The target is a MaoC family dehydratase from Pseudomonadota; the sequence may be a single domain of it.

Target sequence: MKAGDVIGPVKVDGIPTQTIRAWSGFLADPNPIHLDPAAVAAIGLGNQVISQGPLNLAIVMNLLTSNLGKVQIEQLESRFVGNVFAAEPLIAQGRICAVENDRVTCEATLEAEGRGPVITCTATLRVVP

Starting design, a nanobody: QVQLQESGGGLVQPGGSLTLSCAASGYTDSIDLIGWFRQAPGKENEGVAAIRIASGIMTYADSVKGRFTISRDNAKDTVYLRMNSLKPEDTAIYYCASFIDDYGERILTIYWGQGTQVTVSS

All structures and binding effects reported here were computed, not measured, so whether any of these designs really binds is unknown.

## Trial 1: L108I

The mutation L108I was made in CDR3 of the binder, with residues counted straight along the chain rather than by an antibody numbering scheme. In the starting design, Leu108 packed against the target's Gly53, Pro54, Leu57 and Phe80, and its backbone hydrogen-bonded with Ser78.

Where L108I was made, the binder's predicted affinity was preserved. Ile108 kept every one of those contacts, although the hydrogen bond from the binder's Arg106 side chain to the backbone of Phe80 was lost. Leucine and isoleucine are similar in size and equally greasy, which probably explains the small effect. The starting design remained the current lead.

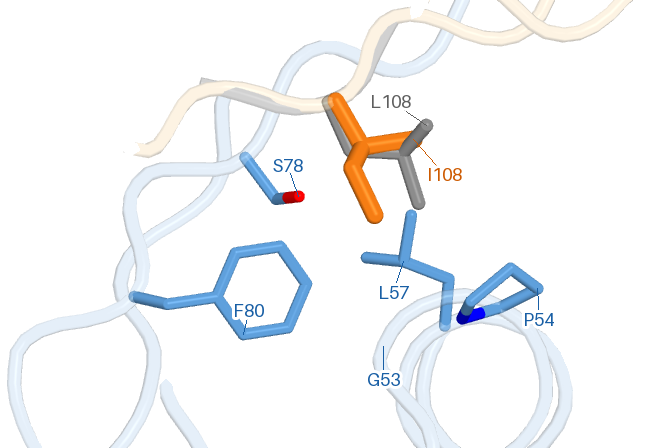
Close-up of L108I, with the old side chain in gray, the new one in orange and the target's Gly53, Pro54, Leu57, Ser78 and Phe80 in blue. These views use one predicted model apiece and draw its polar contacts as dashes; the text goes by what most predictions agree on, which may be fewer bonds.

## Trial 2: F99W and R106Y

Two CDR3 mutations were made together, F99W and R106Y. Phe99 had packed against the target's Pro54. Arg106 had held Phe80 through a backbone-to-backbone hydrogen bond and a second one from its side chain to the Phe80 backbone.

Seemingly, the double variant's predicted affinity for the target was lower than that of the current lead. Trp99 still packed against Pro54, but Tyr106 made only faint contact with Ser78, Arg79 and Phe80, and the backbone hydrogen bond from the binder's Gly113 to Gln72 also disappeared. The lost hold on Phe80 may have contributed, but the trial could not separate the two mutations. The lead was unchanged.

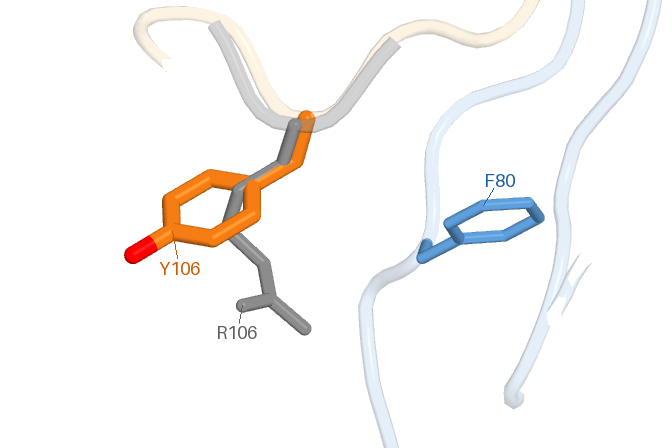
Close-up of R106Y beside the target's Phe80.

## Trial 3: T59N

The mutation T59N was made in CDR2. Thr59 had done two jobs: its side chain hydrogen-bonded to the backbone of the target's Phe26, and it packed against Phe26 and Ala28.

Binding-wise, the T59N variant was predicted to be impaired. Asn59 still packed against Phe26, but the hydrogen bond and the contact with Ala28 were both gone. Asparagine is polar enough to form such a bond, yet the model showed none, so the likely cost was the loss of threonine's combined polar and greasy contact. The mutation was not carried forward.

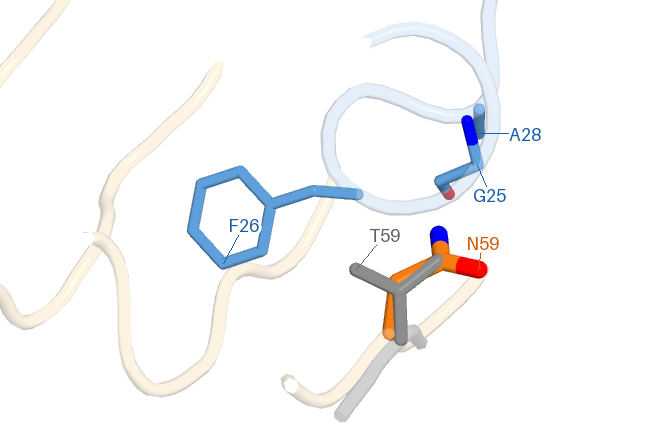
Close-up of T59N with the target's Gly25, Phe26 and Ala28.

## Trial 4: R52H

The mutation R52H was also made in CDR2. Arg52 had used its side chain to hydrogen-bond to the backbone of the target's Leu27.

Where R52H was made, the binder's modelled affinity was preserved. His52 hydrogen-bonded to the backbone of Phe26 instead and packed against Leu27 and Ala28, while the binder's Thr59 lost its packing on Ala28. Histidine is smaller than arginine but still polar, and the new contacts seem to have made up for the old one. With no gain predicted, Arg52 stayed in the current lead.

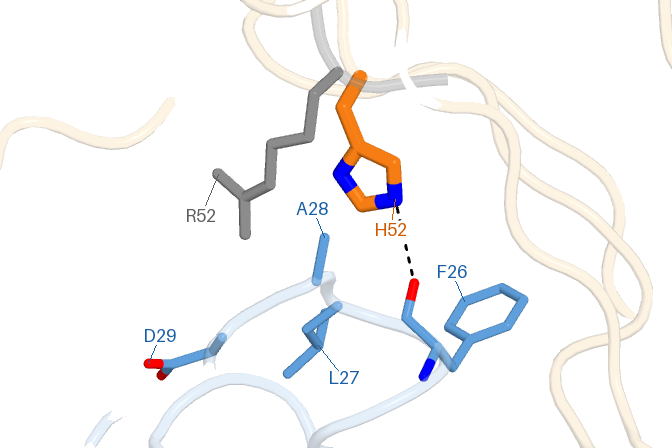
Close-up of R52H with the target's Phe26, Leu27, Ala28 and Asp29.

## Trial 5: I107L

The mutation I107L was made in CDR3, where Ile107 had packed against the side chains of the target's Glu77 and Arg79.

Seemingly, the I107L variant's predicted affinity for the target was the same as that of the current lead. Leu107 kept its contact with Glu77 and lost the one with Arg79. One greasy side chain had replaced another of equal size, which fits the small effect and suggests that the Arg79 contact counted for little here. The lead did not change.

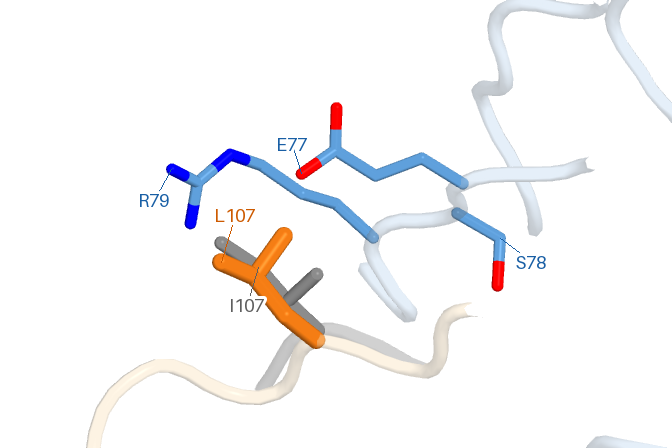
Close-up of I107L with the target's Glu77, Ser78 and Arg79.

## Trial 6: I110P and Y111L

Two neighboring CDR3 residues were changed together, by I110P and Y111L. Ile110 had packed against the target's Leu57 and paired with Leu76 through a backbone-to-backbone hydrogen bond. Tyr111 had packed against Gln75.

Binding-wise, the double variant was predicted to be severely impaired. The model could not place either new residue with confidence, so no reliable contacts can be described. Proline lacks a backbone N–H and is rigid, so it probably suited this backbone-paired stretch poorly. The share due to Y111L remains unknown. Neither mutation was kept.

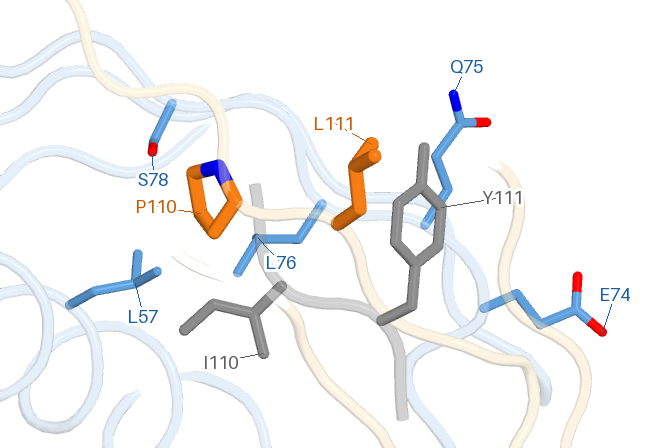
Close-up of I110P and Y111L with the target's Leu57, Glu74, Gln75, Leu76 and Ser78.

## Trial 7: R52Y and Y111F

The mutations R52Y in CDR2 and Y111F in CDR3 were made together. Arg52 had hydrogen-bonded through its side chain to the backbone of the target's Leu27, and Tyr111 had packed against Gln75.

Where R52Y and Y111F were made, the binder's affinity was predicted to slip. Tyr52 kept the hydrogen bond and added packing on Leu27, and Phe111 still packed against Gln75. Elsewhere, the binder's Leu33 lost its contact with Leu27, and Arg106 lost its backbone-to-backbone hydrogen bond with Phe80. The bulkier Tyr52 may have crowded Leu33 away from Leu27, but the pairing of mutations leaves this open. The current lead stood.

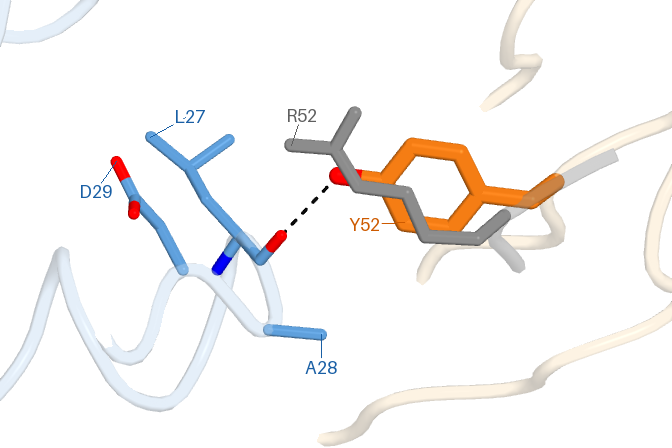
Close-up of R52Y with the target's Leu27, Ala28 and Asp29.

## Trial 8: Y103R

The mutation Y103R was made in CDR3, at a position where Tyr103 had no lasting contact with the target.

Seemingly, the Y103R variant's predicted affinity for the target was higher than that of the current lead. Arg103 showed no lasting contact either, so the contacts do not explain the gain. The change did replace a neutral aromatic side chain with a positively charged one, and an effect of charge at longer range is possible. Y103R was carried forward, and this variant became the current lead.

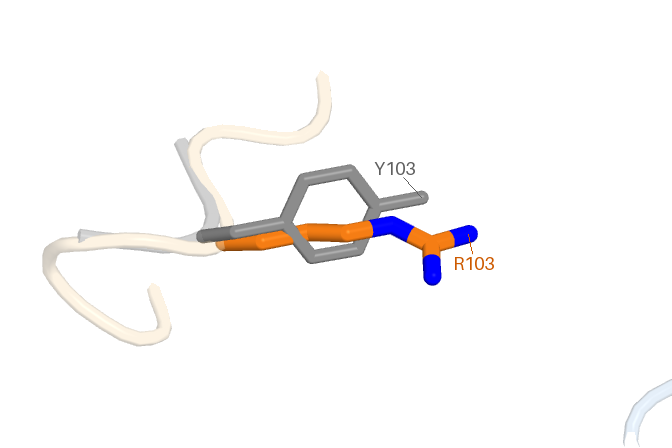
Close-up of Y103R, with no target residue close enough to be drawn.

## Trial 9: T59V

The mutation T59V returned to the CDR2 position of trial 3, now with Arg103 in place. Thr59 still hydrogen-bonded through its side chain to the backbone of the target's Phe26 and packed against Phe26 and Ala28.

Binding-wise, the T59V variant was predicted to be severely impaired. Val59 packed against Phe26 only, while the binder's Arg52 gained a contact with Ala28. Valine is close to threonine in size but has no hydroxyl group, so the missing hydrogen bond is the likeliest reason for the loss. Thr59 was retained.

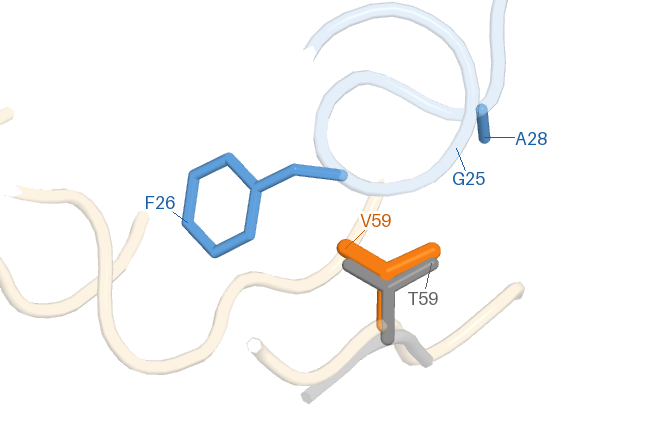
Close-up of T59V with the target's Gly25, Phe26 and Ala28.

## Trial 10: I110F

The mutation I110F was made in CDR3. Ile110 had packed against the target's Leu57 and shared a backbone-to-backbone hydrogen bond with Leu76.

Where I110F was made, the binder's affinity was predicted to slip. Phe110 kept the backbone hydrogen bond, but its side chain packed against Leu76 and no longer against Leu57. The larger aromatic ring was perhaps too bulky to keep the Leu57 contact. The mutation was not carried forward.

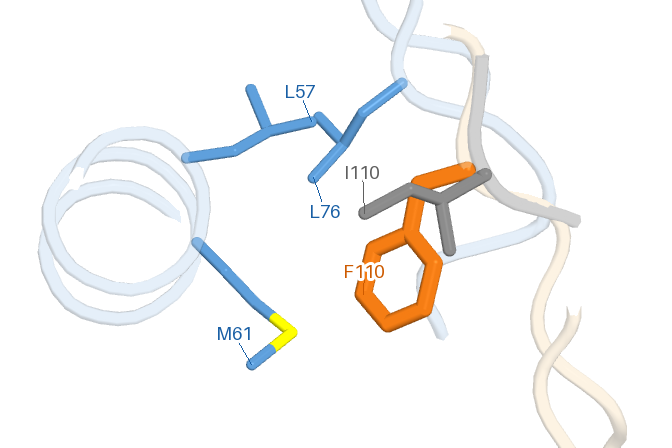
Close-up of I110F with the target's Leu57, Met61 and Leu76.

## Trial 11: I57L and L108I

The mutations I57L in CDR2 and L108I in CDR3 were made together. In the current lead, Ile57 made only slight contact with the target's Ala28. Leu108 packed against Pro54, Leu57 and Phe80, with its backbone hydrogen-bonded to Ser78.

Seemingly, the double variant's predicted affinity for the target was lower than that of the current lead. Yet Leu57 of the binder now packed against Ala28, and Ile108 kept all its contacts and added Gly53. The contacts therefore do not explain the loss. L108I alone had made little difference in trial 1, which casts more suspicion on I57L, though that earlier test was made without Arg103. Both mutations were dropped.

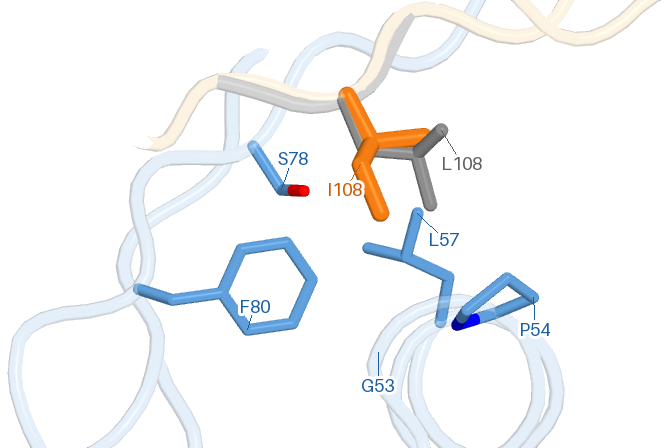
Close-up of L108I with the target's Gly53, Pro54, Leu57, Ser78 and Phe80.

## Trial 12: I110E

The mutation I110E placed a negatively charged side chain at the CDR3 position where Ile110 packed against the target's Leu57 and its backbone paired with Leu76.

Binding-wise, the I110E variant was predicted to be improved. Glu110 kept the Leu57 contact and the backbone hydrogen bond, and added packing on Leu76. Glutamate's side chain is flexible and partly greasy below its charged end, which may be how it kept these contacts; why it should surpass isoleucine is less clear. I110E joined Y103R in the current lead.

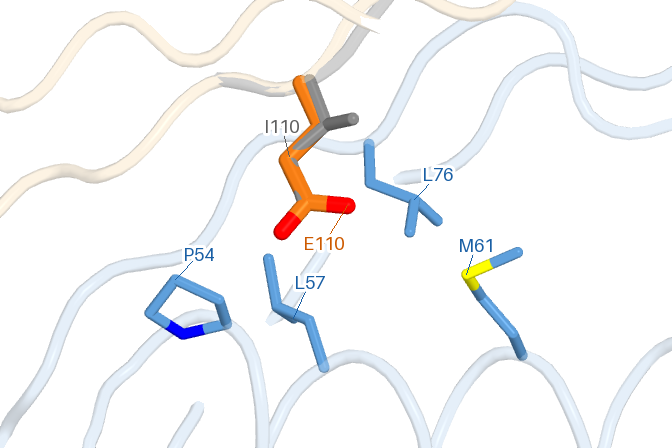
Close-up of I110E with the target's Pro54, Leu57, Met61 and Leu76.

## Trial 13: L33F and Y111G

The mutations L33F in CDR1 and Y111G in CDR3 were made together. Leu33 had packed against the target's Leu27, and Tyr111 against Gln75.

Where L33F and Y111G were made, the binder's affinity was predicted to fall sharply. Phe33 still packed against Leu27, but Gly111 had no lasting contact, and the whole modelled pose shifted. The binder's Ile107 moved from Glu77 and Arg79 to Gly53, Pro54 and Phe80, while Arg106 lost its backbone pairing with Phe80. Glycine has no side chain to replace tyrosine's contact and is very flexible, which may have helped unsettle the loop, but L33F could also have contributed. The lead was unchanged.

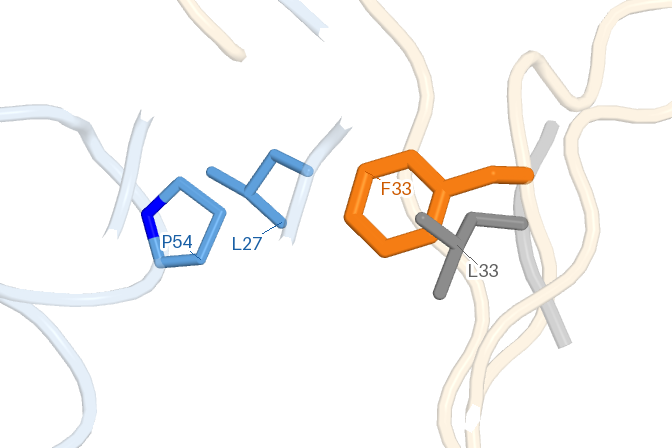
Close-up of L33F with the target's Leu27 and Pro54.

## Trial 14: T109N

The mutation T109N was made in CDR3, where Thr109 had packed against the target's Gln75.

Seemingly, the T109N variant's predicted affinity for the target was the same as that of the current lead. Asn109 formed hydrogen bonds with Gln75 and Glu77 and packed against Glu77. These extra polar contacts brought no predicted gain, perhaps because the side chains involved would otherwise have been bonded to water. Thr109 stayed.

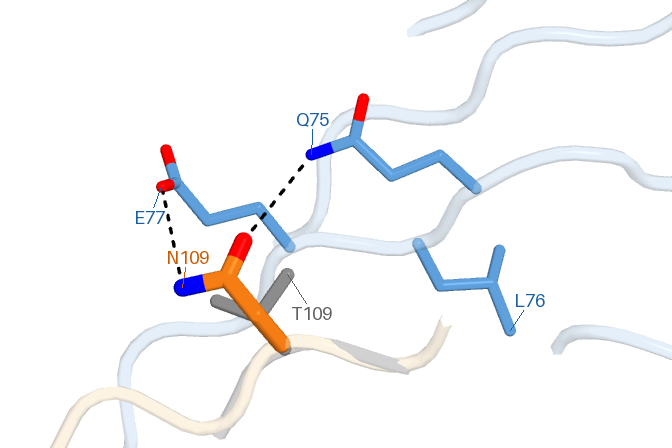
Close-up of T109N with the target's Gln75, Leu76 and Glu77.

## Trial 15: L33N

The mutation L33N was made in CDR1, where Leu33 packed against the target's Leu27.

Binding-wise, the L33N variant was predicted to be severely impaired. Asn33 hydrogen-bonded through its side chain to the backbone of Leu27, and the binder's Arg52 and Ile57 both gained packing on Ala28. These additions evidently did not compensate in the prediction. The likely reason is that a polar side chain had replaced a greasy one facing a greasy leucine. Leu33 was retained.

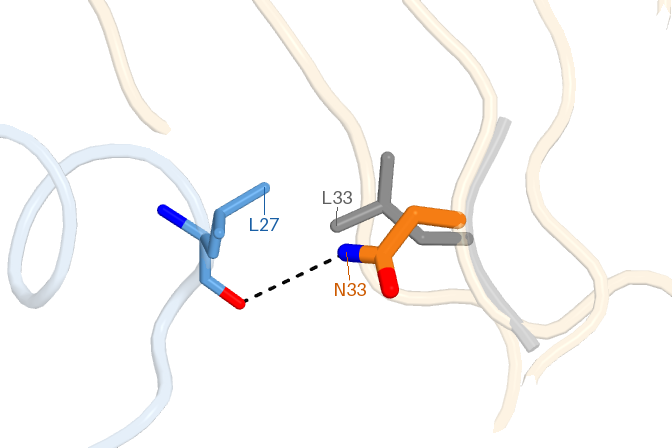
Close-up of L33N with the target's Leu27.

## Trial 16: R52S

The mutation R52S was made in CDR2, where the Arg52 side chain hydrogen-bonded to the backbone of the target's Leu27.

Where R52S was made, the binder's affinity was predicted to fall sharply. Ser52 had no lasting contact with the target. Serine is polar but much shorter than arginine, so it probably could not reach. The mutation was not carried forward.

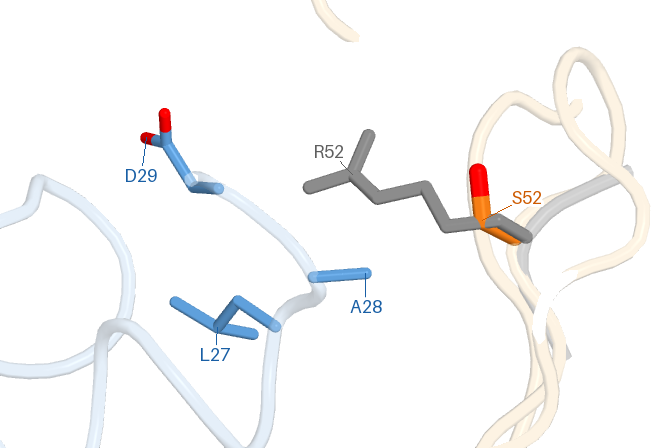
Close-up of R52S with the target's Leu27, Ala28 and Asp29.

## Trial 17: I34T and T109I

The mutations I34T in CDR1 and T109I in CDR3 were made together. Ile34 had no lasting contact with the target, whereas Thr109 packed against Gln75.

Seemingly, the double variant's predicted affinity for the target was higher than that of the current lead. Thr34 remained without lasting contact. Ile109 packed against Glu77 instead of Gln75, and the binder's Ile107 lost its own Glu77 contact. The larger, greasier Ile109 may have helped, but this exchange of contacts does not clearly explain the gain, and I34T may have acted indirectly. Both mutations were carried forward in the new current lead.

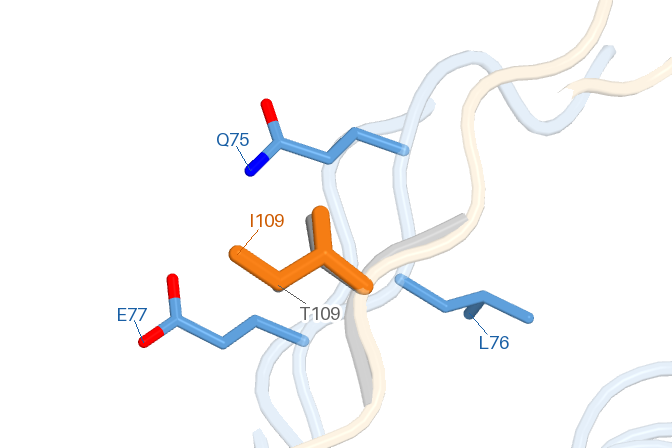
Close-up of T109I with the target's Gln75, Leu76 and Glu77.

## Trial 18: F99W

The mutation F99W was made alone in CDR3. In the current lead, Phe99 packed against the target's Leu27 and Pro54.

Binding-wise, the F99W variant was predicted to be severely impaired. Trp99 made only marginal contact with Pro54 and none with Leu27, and the binder's Leu33 also lost its packing on Leu27. Tryptophan is larger than phenylalanine and was probably too bulky for this site. Phe99 was kept.

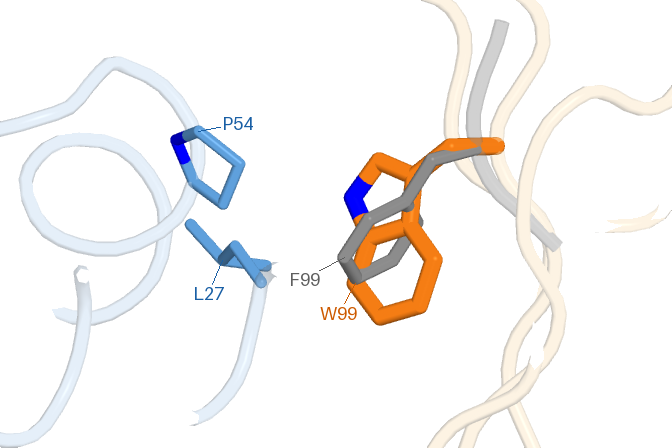
Close-up of F99W with the target's Leu27 and Pro54.

## Final design

The best design overall was the variant from trial 17, which carries I34T, Y103R, T109I and I110E. Its predicted affinity was far higher than that of the starting design.

Final design: QVQLQESGGGLVQPGGSLTLSCAASGYTDSIDLTGWFRQAPGKENEGVAAIRIASGIMTYADSVKGRFTISRDNAKDTVYLRMNSLKPEDTAIYYCASFIDDRGERILIEYWGQGTQVTVSS

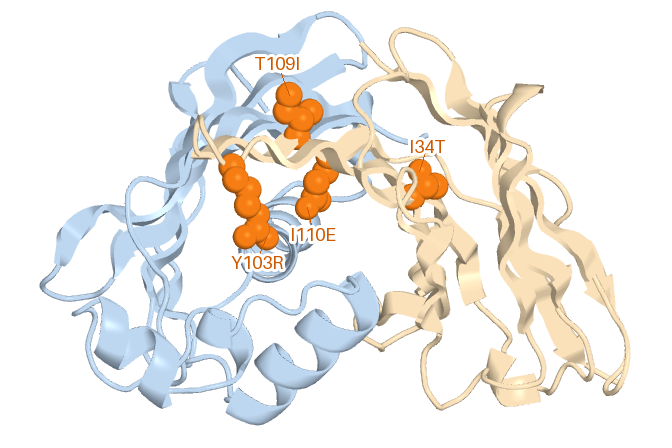
The whole final complex, with the target in pale blue, the binder in pale orange and the side chains that differ from the start shown as orange spheres.

## What this target wants from a binder

The predictions favor a greasy CDR1 and CDR3 grip on the target's Leu27 and Pro54. Leucine at position 33 and phenylalanine at position 99 suited it best; asparagine at 33 was costly, as was tryptophan at 99. Beside them, position 59 favors threonine, which both hydrogen-bonds to the Phe26 backbone and packs on Phe26 and Ala28. Position 52 needs a polar side chain long enough to reach the target backbone: arginine and histidine served about equally, while serine fell short.

Along CDR3, the backbone pairing with Leu76, Ser78 and Phe80 appears worth protecting. Position 108 accepts leucine or isoleucine over Gly53, Pro54, Leu57 and Phe80, and position 107 tolerates either as well. Position 110 favors a side chain that keeps contact with Leu57, with glutamate predicted better than isoleucine and phenylalanine worse; proline is best avoided there, though it was tested only alongside Y111L. Tyrosine at 111 and arginine at 106 look worth keeping, but their replacements were never tested alone.

Arginine at 103 was favored before any contact explained it; in the final model it forms a salt bridge with the target's Asp29, which supports a positive charge there. Isoleucine at 109 was favored only together with threonine at 34, so their separate merits remain open.